The starting design was a 91-residue minibinder whose third, fourth and fifth helices lay against the target, a DUF2442 domain-containing protein from Comamonadaceae. All structures and binding effects described here were predicted by a model, and none was measured experimentally.

Target sequence: MTETRPLLPRVTKVKTLDNFELLLEFKDGAVKSFDVKPYLEFPAFQRLKVGGMFAKAHVSHGTVVWDDMLDLAPETLYLKGVAHAGLPPMNQT

Starting binder: SIMNIIRQFGPEVVRRFLELRKAVKRLVKNPNSRKAIKEAKRAMREAREALAEASGDPEIVKYVREEAAREFALEQGVSEKEAENIVVLLQ

Computed backbone of the complex, before any changes:
Amino acid sequence: MTETRPLLPRVTKVKTLDNFELLLEFKDGAVKSFDVKPYLEFPAFQRLKVGGMFAKAHVSHGTVVWDDMLDLAPETLYLKGVAHAGLPPMNQT
Amino acid sequence: SIMNIIRQFGPEVVRRFLELRKAVKRLVKNPNSRKAIKEAKRAMREAREALAEASGDPEIVKYVREEAAREFALEQGVSEKEAENIVVLLQ
């Protein structure tokens, strides 16, 4: 088996959390949360504040997409995400 | 200049970032155009992928693509705030 050079991180799963946060799983097994709130001040991301838009986050081609004009690159999500251990919200509280 | 850094990664990376430069120029001229936005996002994706293949380091990819987007926008004469909006749009 030939080792390949590292490429961009790849997102494999996304869930939306409260307060404009994302829970992300990456191909390498990392689990991170990512805070989208700082982006909401910019024109490109202001639509996420409109009812239900944020919840449309999904994975496409290793990144997180809301629609064809609004996404976040996997290296941004990976490098700025906060590492989480294990299964995040059990929501038992 | 960010192009000096980009040249170190070879001619394919240079070619992709020159296409990004053209796409950013069109985006600055037509900032609300869906076509201009989609073309800039496509050009950025292709430039990111070429740079990732050449560098293998996501920190380099993030730094270079953000600085390239900023510099390409600023050379069109927009304000620093407008350039930052373009950098964020192309995140």

Helix 3 of the binder presented a row of positive charges to the target's acidic residues: R34 and K38 formed salt bridges with target D68, K41 with D71, and R48 with E75. The early part of this helix also gathered around target M69. Helix 4 ran from target P9 across the helical stretch between E75 and K80, where binder R65 engaged E75 and T76. Helix 5 covered the target's nonpolar F42–F45 segment, and the binder's terminal Q91 hydrogen-bonded to target A73 and T76.

Each step was made on the template, the best design up to that point, and compared with it.

## Step 1: positions 69 and 85

A69→T + N85→E left predicted binding essentially unchanged and was not retained. Position 69 had no lasting contact with the target as either residue. On helix 5, E85 kept the asparagine's contact with target P43 and also reached F42, without evident benefit.

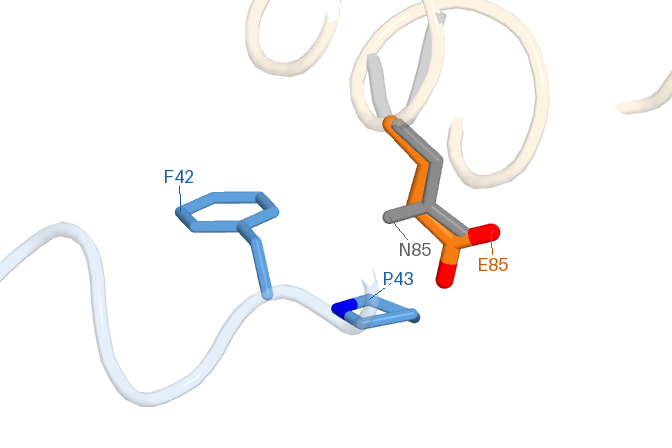
N85→E beside target F42 and P43, with the old side chain in gray, the new one in orange and target residues in blue. These views use one predicted model apiece and draw its polar contacts as dashes; the text counts only contacts that most of the models share.

## Step 2: positions 48 and 85

R48→V + N85→P was predicted to destabilize the complex greatly. Valine gave up the salt bridge to target E75, proline shifted position 85 from target P43 to F42, and binder R65 lost its hydrogen bond to T76. Either the missing charge or a proline straining helix 5 could have been responsible.

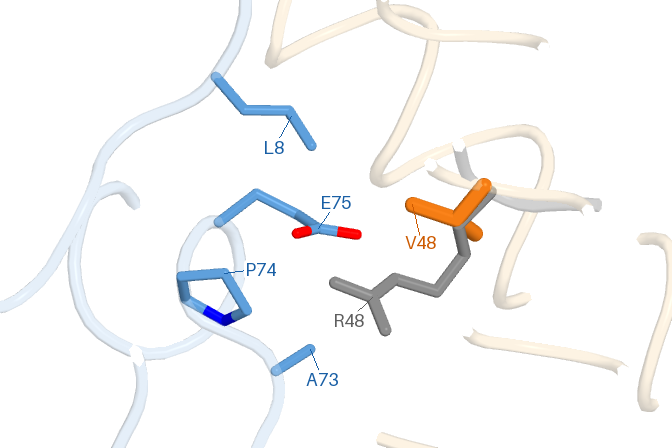
R48→V with target L8, A73, P74 and E75.

## Step 3: positions 85 and 91

With N85→V + Q91→F, the modelled interaction became far weaker. The binder could no longer be placed reliably, so its new contacts were unknown. Phenylalanine cannot reproduce the glutamine side chain's hydrogen bond to target T76, although the change beside target P43 may also have contributed.

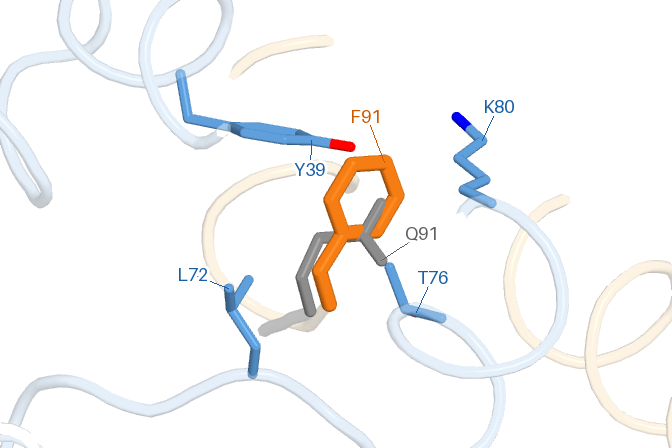
Q91→F with target Y39, L72, T76 and K80.

## Step 4: positions 53 and 54

E53→D + A54→S was expected neither to help nor to hurt, and the template stayed as it was. Neither of these helix 3 positions engaged the target consistently, before or after substitution.

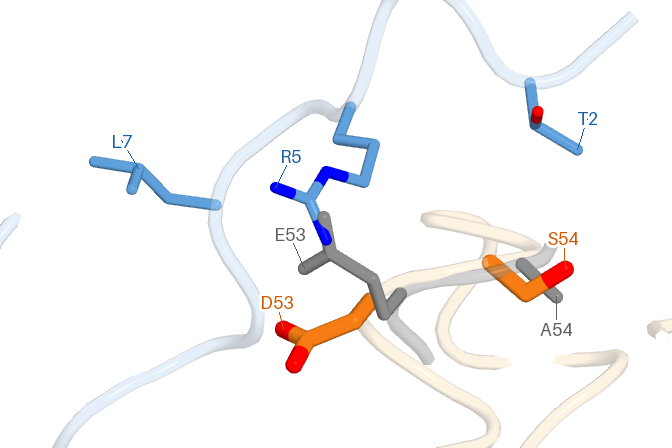
E53→D + A54→S with target T2, R5 and L7.

## Step 5: positions 59 and 84

E59→D + E84→R was predicted to diminish binding sharply. The shorter aspartate only grazed target L79, against which E59 had rested, and binder K62 lost contact with target E75. R84 still met target F42, so any cost of reversing its charge was not apparent from its own contacts.

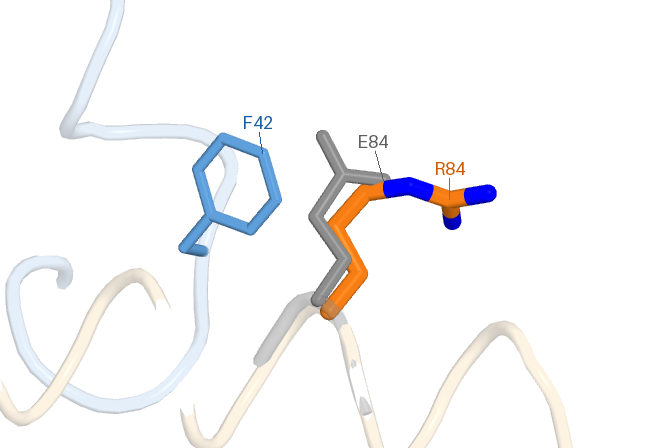
E84→R beside target F42.

## Step 6: positions 41 and 48

K41→P + R48→H was expected to hurt severely. No dependable binding arrangement emerged. The substitutions removed the salt-bridge partners of target D71 and E75, and proline, which lacks a backbone amide hydrogen, may also have disrupted helix 3.

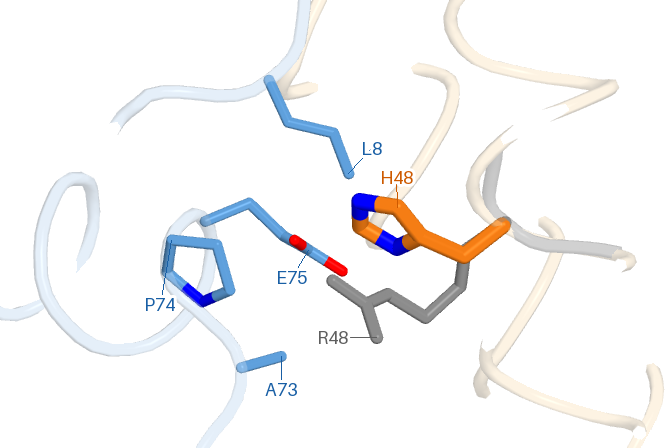
R48→H, with the variant superimposed on the earlier design's pose, near target L8, A73, P74 and E75.

## Step 7: positions 66 and 84

The charge reversals E66→K + E84→K made the modelled interaction much weaker. Position 66 lost its faint contact with target T76, while K84 remained against F42. Binder P58 parted from target P9, and binder K62 from E75 and T76, suggesting that helix 4 had loosened.

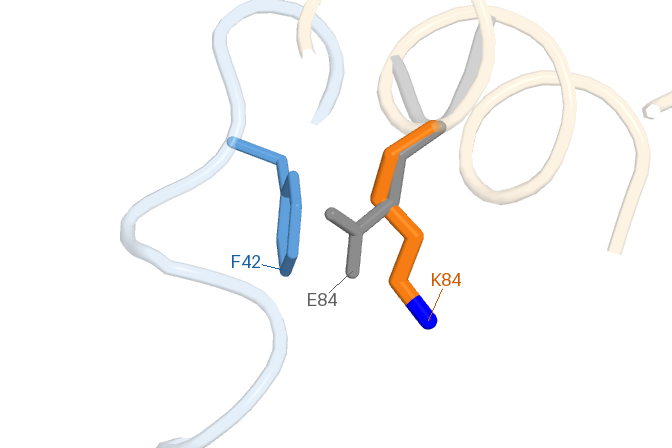
E84→K beside target F42.

## Step 8: position 54

A54→V had no appreciable effect on predicted binding and was not carried forward. Like alanine and serine before it, valine found no stable partner on the target.

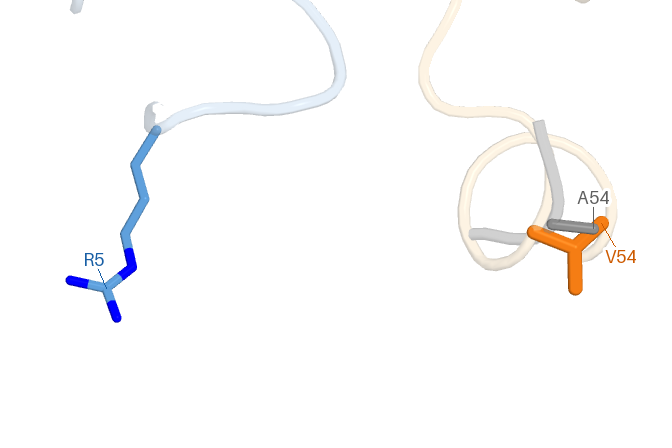
A54→V with target R5.

## Step 9: positions 38 and 89

K38→E + L89→I was predicted to destabilize the complex substantially. K38 had lain against target M69 and paired with D68, whereas glutamate put a negative charge beside that aspartate. Repulsion was a likely cause, though I89 also retained little of the leucine's contact with target A44.

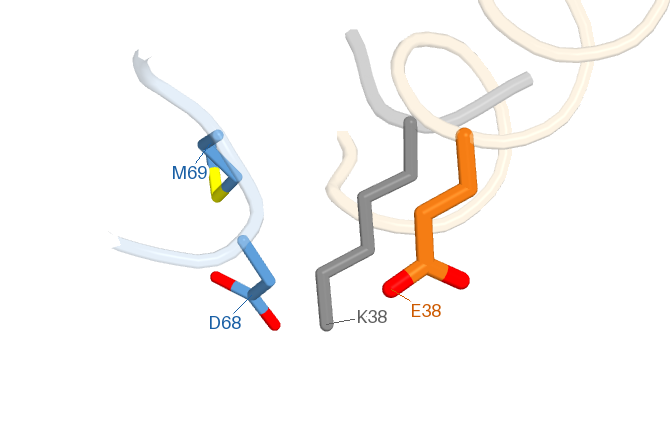
K38→E beside target D68 and M69.

## Step 10: position 62

K62→L was predicted to boost binding, and this variant became the template. The lysine had lain across target E75, T76, L79 and K80, with its positive charge close to that of K80. Leucine kept all but the T76 contact and carried no charge, which probably relieved a repulsion. Binder E66 now formed a salt bridge with target K80, and binder Q91 settled against T76, gaining a backbone hydrogen bond.

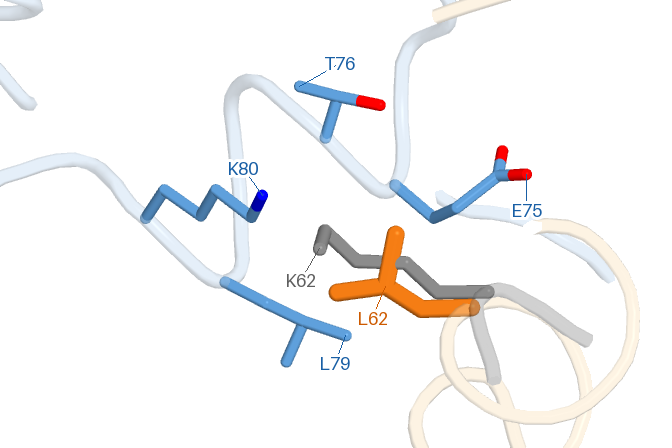
K62→L with target E75, T76, L79 and K80.

## Step 11: position 34

R34→L weakened the modelled interaction. Leucine preserved the contact with target M69 but not the salt bridge to D68, and binder Q91 sat less snugly against T76. Nonpolar contact alone apparently could not replace the arginine's pairing.

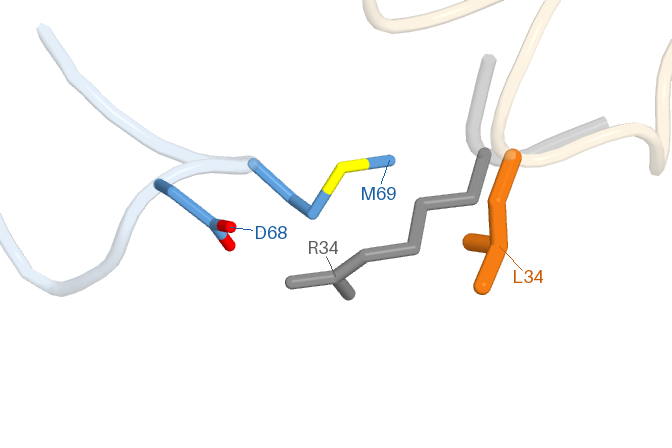
R34→L beside target D68 and M69.

## Step 12: positions 34 and 65

R34→K + R65→M was expected to hurt greatly. Although still positive, K34 met target M69 without bridging to D68, perhaps because lysine has a shorter reach. Methionine surrendered both the salt bridge to target E75 and the hydrogen bond to T76. Nearby, binder V61 lost contact with target L8, and binder L62 with E75.

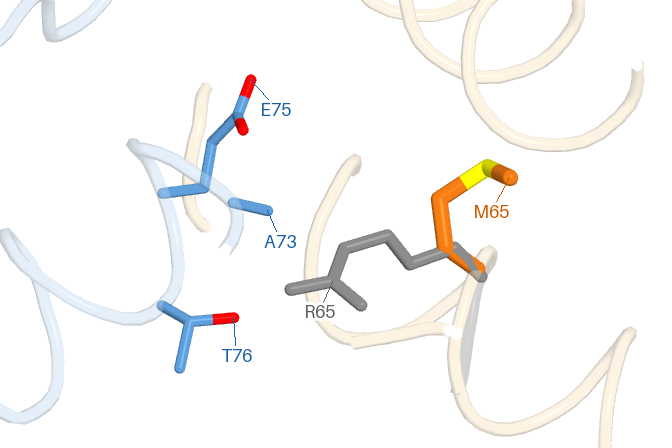
R65→M with target A73, E75 and T76.

## Step 13: positions 61 and 65

V61→I + R65→M was predicted to diminish binding steeply. I61 kept the valine's contact with target E75 but lost L8, M65 again failed to engage, and binder Q91 lost its backbone hydrogen bond to T76. Methionine was the shared suspect in this step and the previous one, though neither isolated it.

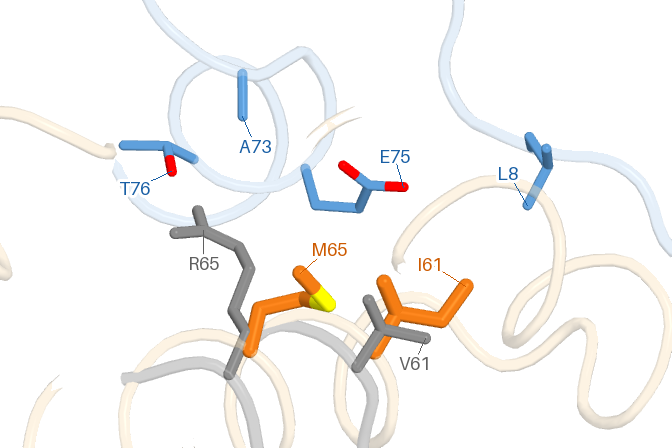
V61→I + R65→M with target L8, A73, E75 and T76.

## Step 14: position 65

With R65→H, the modelled interaction grew weaker. Histidine, shorter and mostly uncharged, only brushed target A73 and T76, making neither the E75 salt bridge nor the T76 hydrogen bond. As a lone substitution, it pointed more directly to the value of those polar interactions.

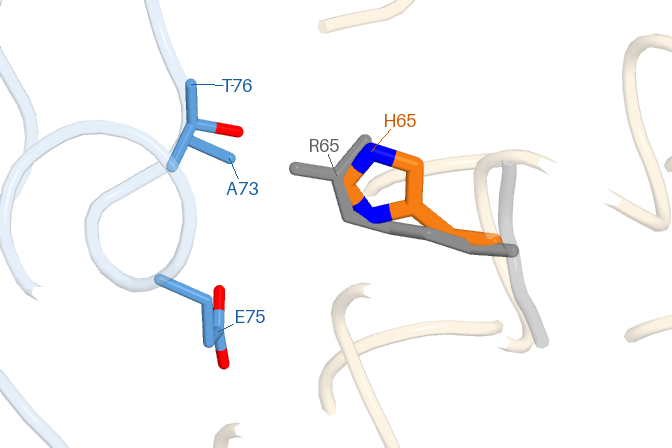
R65→H with target A73, E75 and T76.

## Step 15: positions 53 and 65

E53→Q + R65→K was predicted to stabilize the complex, and both substitutions joined L62 in the template. Unlike methionine or histidine, lysine preserved the salt bridge to target E75 and the hydrogen bond to T76. Q53 only skimmed target R5, with which E53 had made a backbone hydrogen bond in the preceding template. Binder K38 regained close contact with target D68, while binder L62 lost E75. These changes did not clearly explain the gain, and neither substitution could be credited alone.

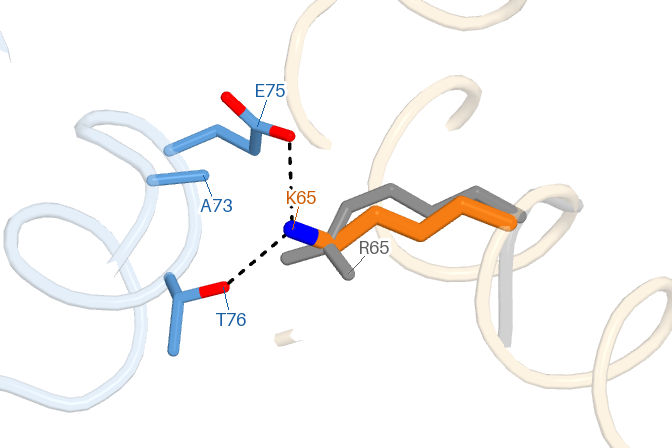
R65→K with target A73, E75 and T76.

## Step 16: positions 34 and 62

R34→I + L62→T left the modelled interaction far weaker. Isoleucine, like leucine earlier, kept target M69 and forfeited the D68 salt bridge. The smaller, more polar threonine still touched target L79 but no longer reached K80, possibly compounding the loss.

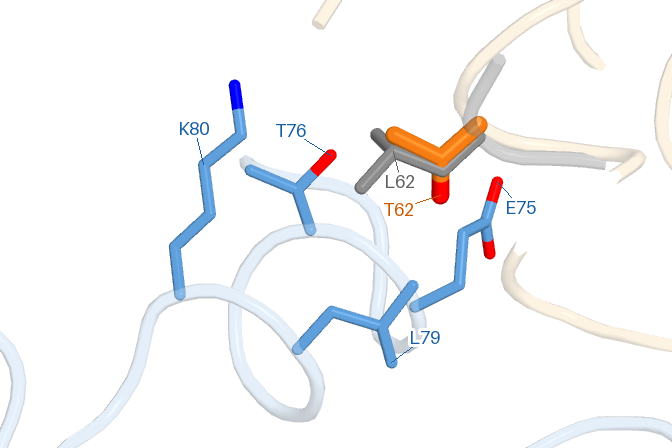
L62→T with target E75, T76, L79 and K80.

## Step 17: positions 58 and 84

P58→L + E84→S was predicted to be roughly neutral and was not adopted. Leucine extended the proline's contact with target P9 to L8 and L79, whereas serine nearly let go of F42. Target L8 also gained binder E49 as a partner and lost binder V61. Gains and losses may have cancelled.

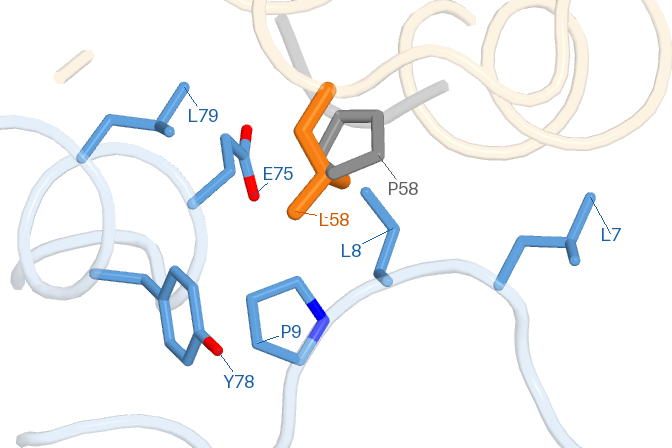
P58→L with target L7, L8, P9, E75, Y78 and L79.

## Step 18: position 52

A52→P was expected to hurt binding. The alanine had rested against target L8, and proline lost this contact, plausibly by distorting helix 3.

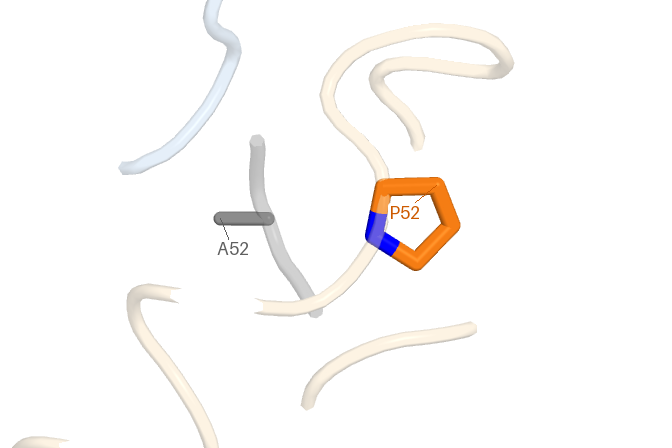
A52→P, with the old binder superimposed on the new pose and no target residue near enough to be drawn.

## The resulting design

The best design was the template from step 15, carrying E53→Q + K62→L + R65→K. It was predicted to bind far better than the starting design, and its interface was modelled with confidence.

Final binder: SIMNIIRQFGPEVVRRFLELRKAVKRLVKNPNSRKAIKEAKRAMREAREALAQASGDPEIVLYVKEEAAREFALEQGVSEKEAENIVVLLQ

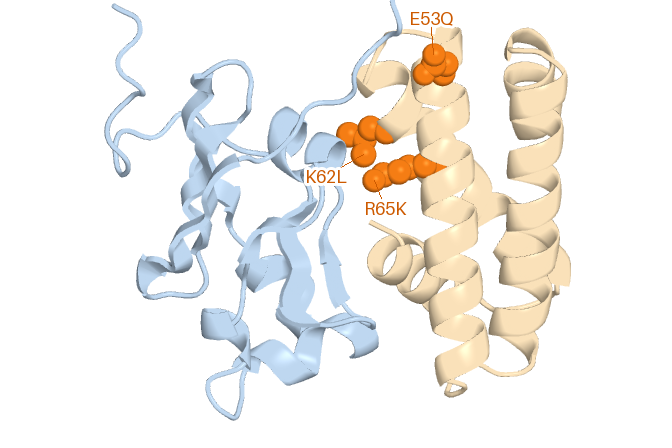
The whole final complex, with the target in pale blue, the binder in pale orange and side chains that differ from the start as orange spheres.

## What the target favored

The predictions favored positive side chains opposite the target's acidic residues: binder R34 and K38 at D68, K41 at D71, and R48 and K65 at E75. Of the residues tried at position 34, only arginine made the salt bridge. At position 65, either lysine or arginine could pair with target E75 while hydrogen-bonding to T76. Position 62, facing target L79 and K80, was better served by nonpolar leucine than by another positive charge.

Nonpolar contacts surrounded these pairs, with binder I37 against target M69, A52 and V61 against L8, and V88 and L89 against the patch from Y39 to F45. Binder Q91 supplied hydrogen bonds to target A73 and T76, while binder positions 54 and 69 tolerated the changes tried.

The predictions argued against uncharged residues at binder positions 34 and 65 and against proline at 52. Less certainly, because those substitutions came in pairs, they also disfavored proline at 41 or 85, an acid at 38, loss of arginine at 48, a positive charge at 84 and phenylalanine at 91.